# Reading a nanobody interface, mutation by mutation

The target is a molybdopterin synthase sulfur carrier subunit from Thermodesulfobacteriota: MEKREGNIKFKLFGTLRLNYRPSEGEIFIAEPITLAQLLKELAKKYAGIQEKLLEEEKLRPGVVILVNGKNVLHLQGLNTEIEPGDTVVIFPPGAGG

The starting nanobody is: QVQLQESGGGLVQAGGSLRLSCAASGNISSIGYMGWYRQAPGKEREFVAGIYGDETDYADSVKGRFTISRDNAKNTVYLQMNSLKPEDTAVYYCAAIDTRINRDYWGQGTQVTVSS

The target site is a hydrophobic sheet face carrying Phe13, Val64, Leu66 and Phe91. Around it lie basic Lys11 and Arg17, a loop bearing Asn71 and His74, and the Ala95–Gly97 tail. Numbering is sequential along each chain, without an antibody scheme. All structures and binding effects here are computed estimates rather than measurements.

Each design mutates the working design, the best nanobody so far, and is compared with it.

## The sheet face and its rim

Does p.Tyr52Ser, in CDR2, favour or disfavour binding? It is predicted to disfavour it. Tyr52 rests against target Phe91, Ala95 and Gly96, whereas the serine variant has no reliable placement. A small hydroxyl side chain probably cannot cover the surface that a ring does.

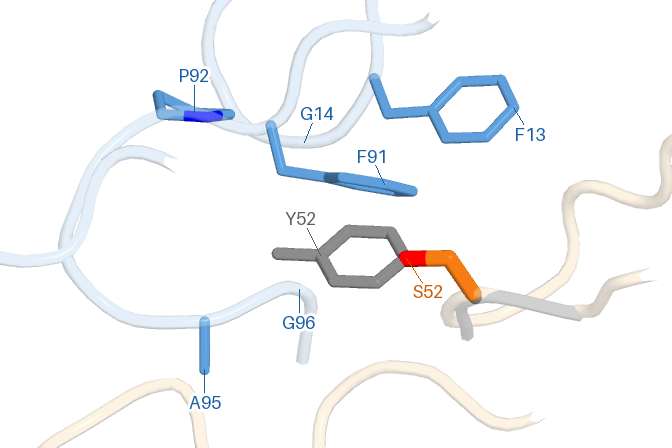
p.Tyr52Ser overlaid on the earlier pose near target Phe91, Ala95 and Gly96, with the old side chain gray, the new orange and target residues blue. Here and below, any dashes link polar atoms that lie close in one sampled model; some don't hold up in repeat predictions, and the text doesn't count them.

Is p.Tyr33Phe/p.Asn102Leu bad news? Yes, predicted binding suffers badly. CDR1's Tyr33 lies against target Leu66 and Phe91, while CDR3's Asn102 hydrogen-bonds to target Asn71 and the Val63 backbone. Leucine cannot make those bonds, a plausible reason the pose becomes uncertain, but the lost tyrosine hydroxyl may matter too.

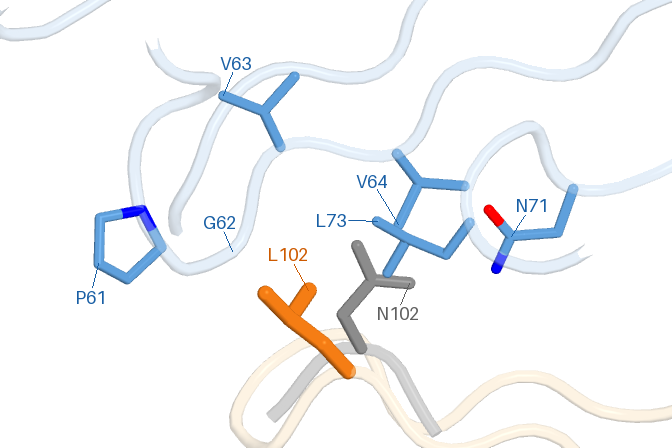
p.Asn102Leu overlaid on the earlier pose near target Val63, Asn71 and Leu73.

## CDR3 and the Asn71 loop

Is p.Asp104Ile a help, a hindrance or neither? A large hindrance, by prediction. CDR3's Asp104 hydrogen-bonds to target Asn71 and His74. Isoleucine offers these polar partners only hydrocarbon, which likely explains why no dependable pose remains.

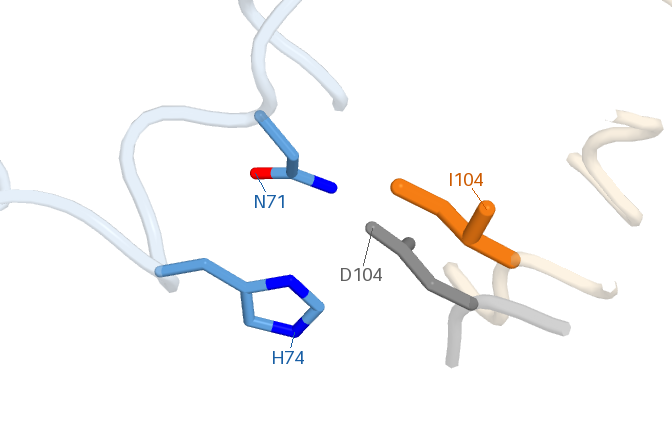
p.Asp104Ile beside target Asn71 and His74.

Does p.Arg100Ile/p.Asp104Ser cost us anything? Yes, computed binding falls, and the placement is doubtful. CDR3's Arg100 only grazes target Gly62, so suspicion falls on the binder's position 104, where serine is polar but shorter and uncharged. The pairing prevents a firm attribution.

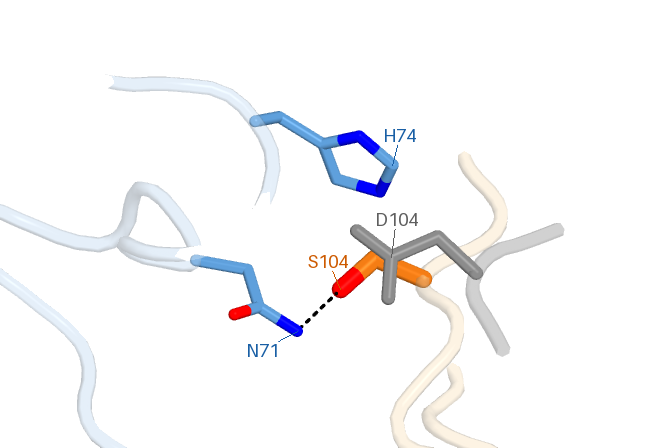
p.Asp104Ser beside target Asn71 and His74.

Does p.Gly53Ser/p.Asp104Pro bind more tightly or more loosely? Much more loosely in the model, without a settled pose. Proline removes the carboxylate serving target Asn71 and His74 and constrains the backbone. Serine at CDR2's Gly53, which brushes target Gly96, could also contribute.

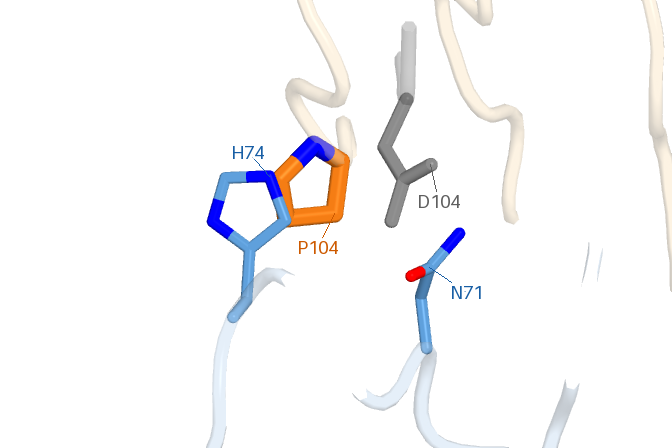
p.Asp104Pro beside target Asn71 and His74.

## The three loops around the sheet

What does p.Gly53Thr/p.Thr56Arg do to binding? Essentially nothing, the prediction says. Neither new CDR2 side chain touches the target consistently, and only Gly53 had even a glancing contact before. Binder Asn102 picks up target Val64, to no evident benefit. We keep the starting nanobody.

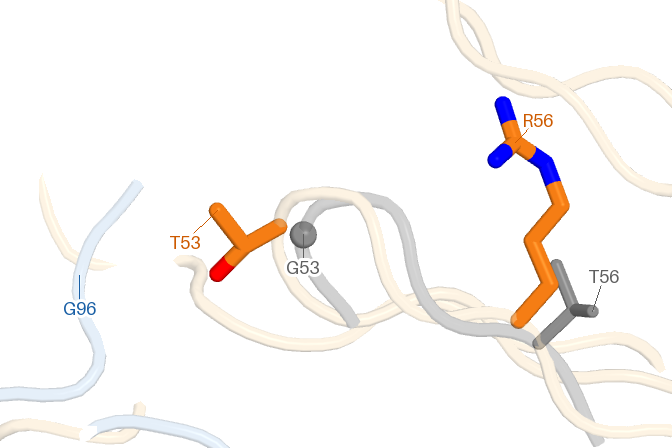
p.Gly53Thr/p.Thr56Arg with target Gly96.

Does p.Tyr33Trp/p.Thr99His favour or disfavour binding? It strongly favours predicted binding. Trp33 retains tyrosine's contacts with target Leu66 and Phe91 and reaches Phe13. In CDR3, His99 keeps threonine's contact with target Val64 and adds Phe91. Framework Glu44 also gains a salt bridge to target Lys70. Broader rings plausibly cover the hydrophobic face better, though this design cannot divide the credit. Both mutations enter the working design.

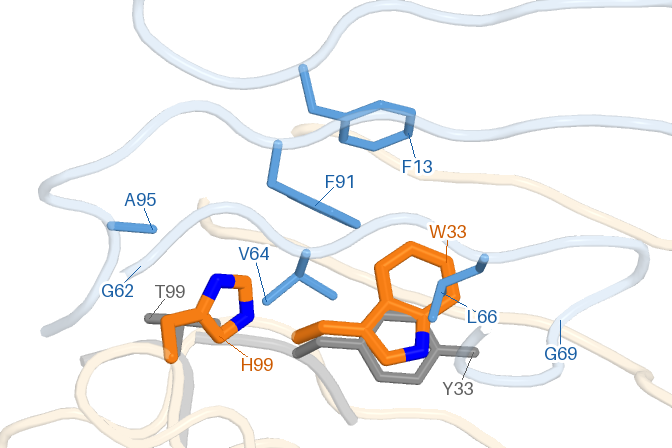
p.Tyr33Trp/p.Thr99His against target Phe13, Val64, Leu66 and Phe91.

Is p.Ser29Phe/p.Ile97Phe bad news? Yes, expected binding drops sharply and the pose is unresolved. CDR1's Ser29 shares a backbone hydrogen bond with target Gly97, and CDR3's Ile97 sits against target Val64. Phenylalanine might disturb the former or crowd the latter, so added rings are no general recipe.

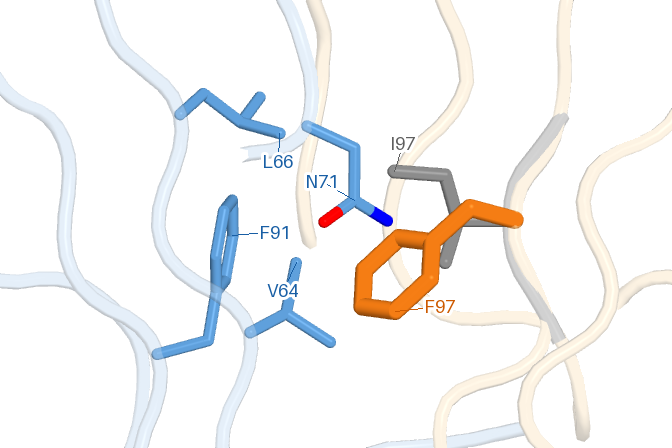
p.Ile97Phe overlaid on the earlier pose near target Val64, Leu66, Asn71 and Phe91.

Is p.Ile31Glu/p.Asp104Glu a help or a hindrance? A severe predicted hindrance, leaving no trustworthy pose. CDR1's Ile31 has no persistent target contact here. Glutamate keeps Asp104's charge but lengthens its reach, perhaps spoiling the bonds to target Asn71 and His74. An exact fit for aspartate would explain every replacement seen here, although Glu31 may share the blame.

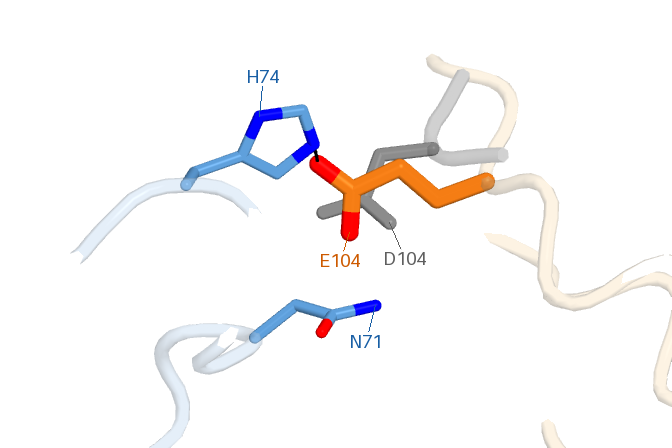
p.Asp104Glu beside target Asn71 and His74.

## Along the target's tail

Does p.Tyr52His cost us anything? No, modelled binding gains. Tyr52 now lies against target Phe13, Gly14 and Phe91. Histidine keeps both phenylalanines and adds a hydrogen bond to the target's Ala95 backbone. Elsewhere, binder His99 gains target Gly96, while binder Asp104 loses its packing against Asn71. A compact polar ring seems to suit this meeting of aromatic surface and exposed backbone. We carry His52 forward.

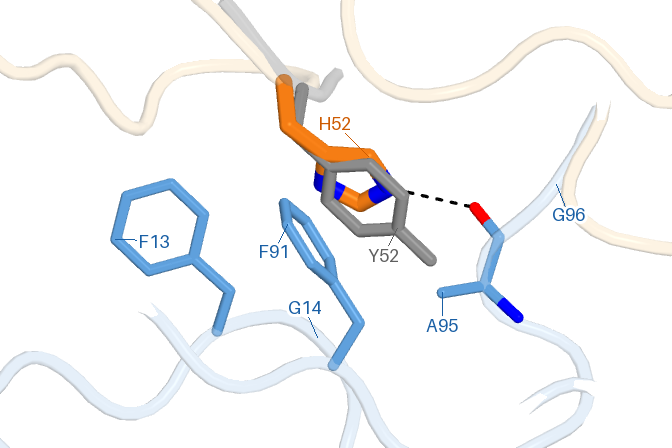
p.Tyr52His among target Phe13, Phe91 and Ala95.

Does p.Ser30Thr/p.His99Arg bind more tightly or more loosely? Far more loosely, as computed, with its placement uncertain. CDR1's Ser30 only skims the target's tail, but His99 nestles among target Val64, Phe91, Ala95 and Gly96. Long, charged arginine probably fits that niche poorly, though threonine's effect is not separated.

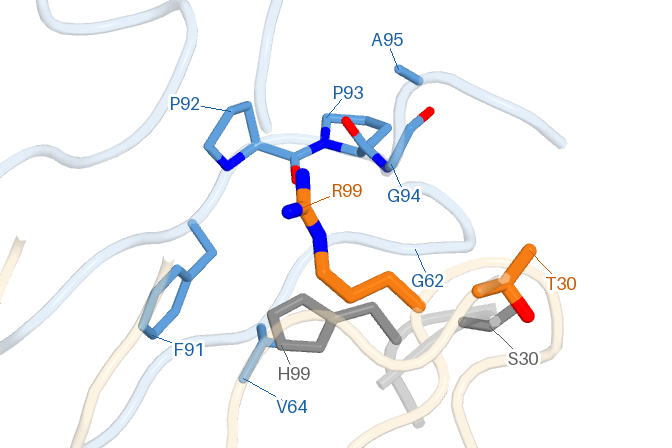
p.His99Arg/p.Ser30Thr with target Val64, Phe91 and Ala95.

And p.Gly32Ala/p.Glu55Leu? It greatly impairs predicted binding, and no clear pose emerges. CDR2's Glu55 forms a salt bridge with target Arg17 and a hydrogen bond to the Gly14 backbone, and leucine can supply neither. Alanine also adds bulk where CDR1's Gly32 brushes the target's tail. Either could be responsible.

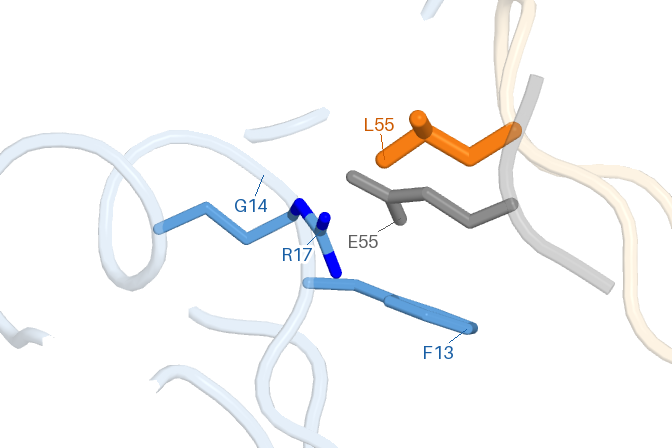
p.Glu55Leu near target Phe13, Gly14 and Arg17.

Does the reversion p.His99Thr favour or disfavour binding? It strongly disfavours it in the model. Threonine retains target Val64 but gives up Phe91, Ala95 and Gly96, and binder Ile31 loses a backbone hydrogen bond to target Gly97. This single mutation isolates His99's value: its ring apparently links the target's sheet and tail.

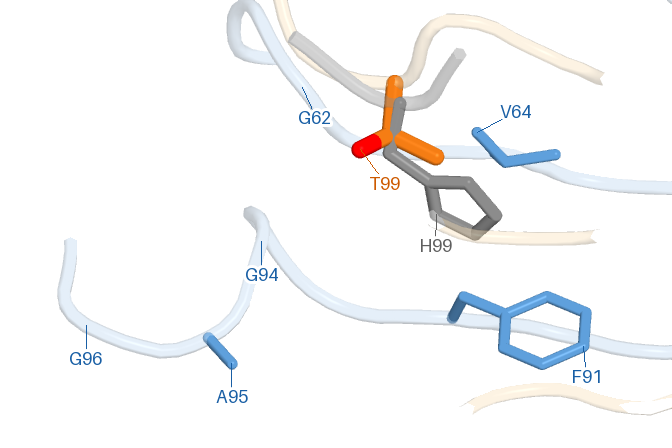
p.His99Thr near target Val64, Phe91, Ala95 and Gly96.

Is p.Gly32Ser/p.His52Val bad news? Yes, predicted binding suffers heavily, with no convincing placement. Valine lacks both the ring that meets target Phe13 and Phe91 and the nitrogen that bonds to Ala95. That agrees with serine's result at binder position 52, but Ser32 may also crowd the tail.

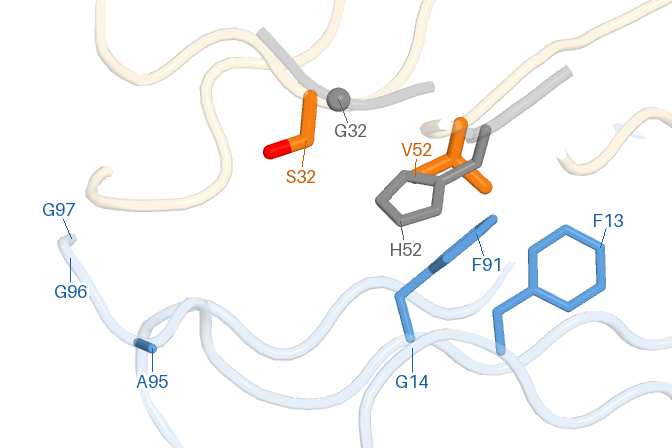
p.His52Val/p.Gly32Ser with target Phe13, Phe91 and Ala95–Gly97.

## The basic edge

Is p.Gly32Thr/p.Asp57Tyr a help or a hindrance? A major hindrance by computation, and the pose is indeterminate. Tyrosine cannot reproduce the salt bridge between CDR2's Asp57 and target Lys11. Threonine again adds bulk at binder position 32, where space may be scarce, though Gly32 is never mutated alone.

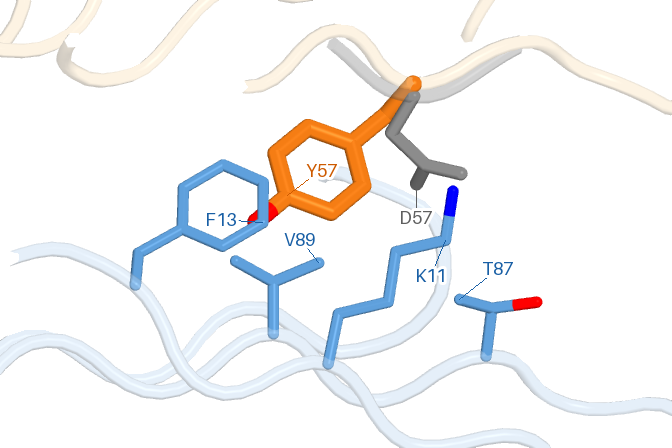
p.Asp57Tyr overlaid on the earlier pose near target Lys11, Phe13 and Val89.

Does p.Ser30Asp/p.Glu55Gln cost us anything? No, predicted binding rises. Asp30 skims the target's tail as serine did. Gln55 trades the salt bridge with target Arg17 for a hydrogen bond, keeps Phe13 and Gly14, and adds a bond to the Leu12 backbone. Binder Asp54 now pairs with Arg17, and binder Asp57 gains target Val89. An amide both donates and accepts hydrogen bonds, which may explain the gain, but Asp30's share is unknown. We keep both.

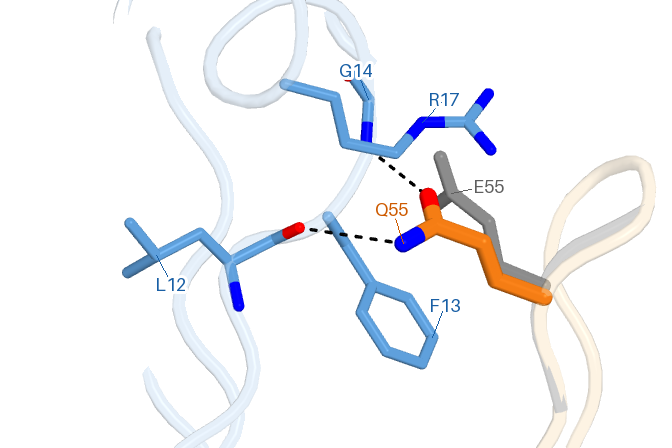
p.Glu55Gln beside target Leu12, Phe13, Gly14 and Arg17.

## What the target wants

The best design carries p.Ser30Asp/p.Tyr33Trp/p.Tyr52His/p.Glu55Gln/p.Thr99His. It has a confidently modelled interface and is predicted to bind far better than the start: QVQLQESGGGLVQAGGSLRLSCAASGNISDIGWMGWYRQAPGKEREFVAGIHGDQTDYADSVKGRFTISRDNAKNTVYLQMNSLKPEDTAVYYCAAIDHRINRDYWGQGTQVTVSS

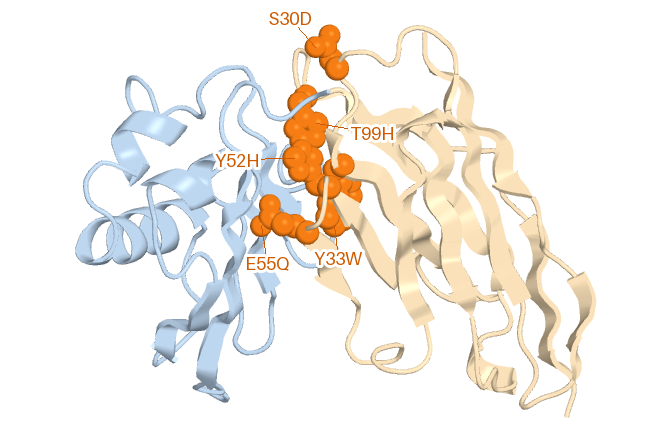
The final complex, with the target pale blue, the nanobody pale orange and side chains differing from the start as orange spheres.

The predictions favour rings over the target's hydrophobic face. Binder Trp33 covers Phe13, Leu66 and Phe91, while His52 and His99 join that face to the tail. The histidines have the firmest support, since each is tested alone. Binder Ile97 adds aliphatic contact with target Val64, and framework Tyr37 and Phe47 rest against target Gly69.

At the rim, they favour well-placed polar groups: binder Asp104 and Asn102 for target Asn71, Asp57 for Lys11, Asp54 for Arg17, and Gln55 for the backbone at Leu12 and Gly14. The binder's backbone at positions 29 and 31 holds target Gly97.

They argue against replacing Asp104 or removing the rings at binder positions 52 and 99. More tentatively, because the evidence comes from paired mutations, they discourage enlarging Gly32, putting phenylalanine at 29 or 97, and placing hydrophobic side chains at 55, 57 or 102.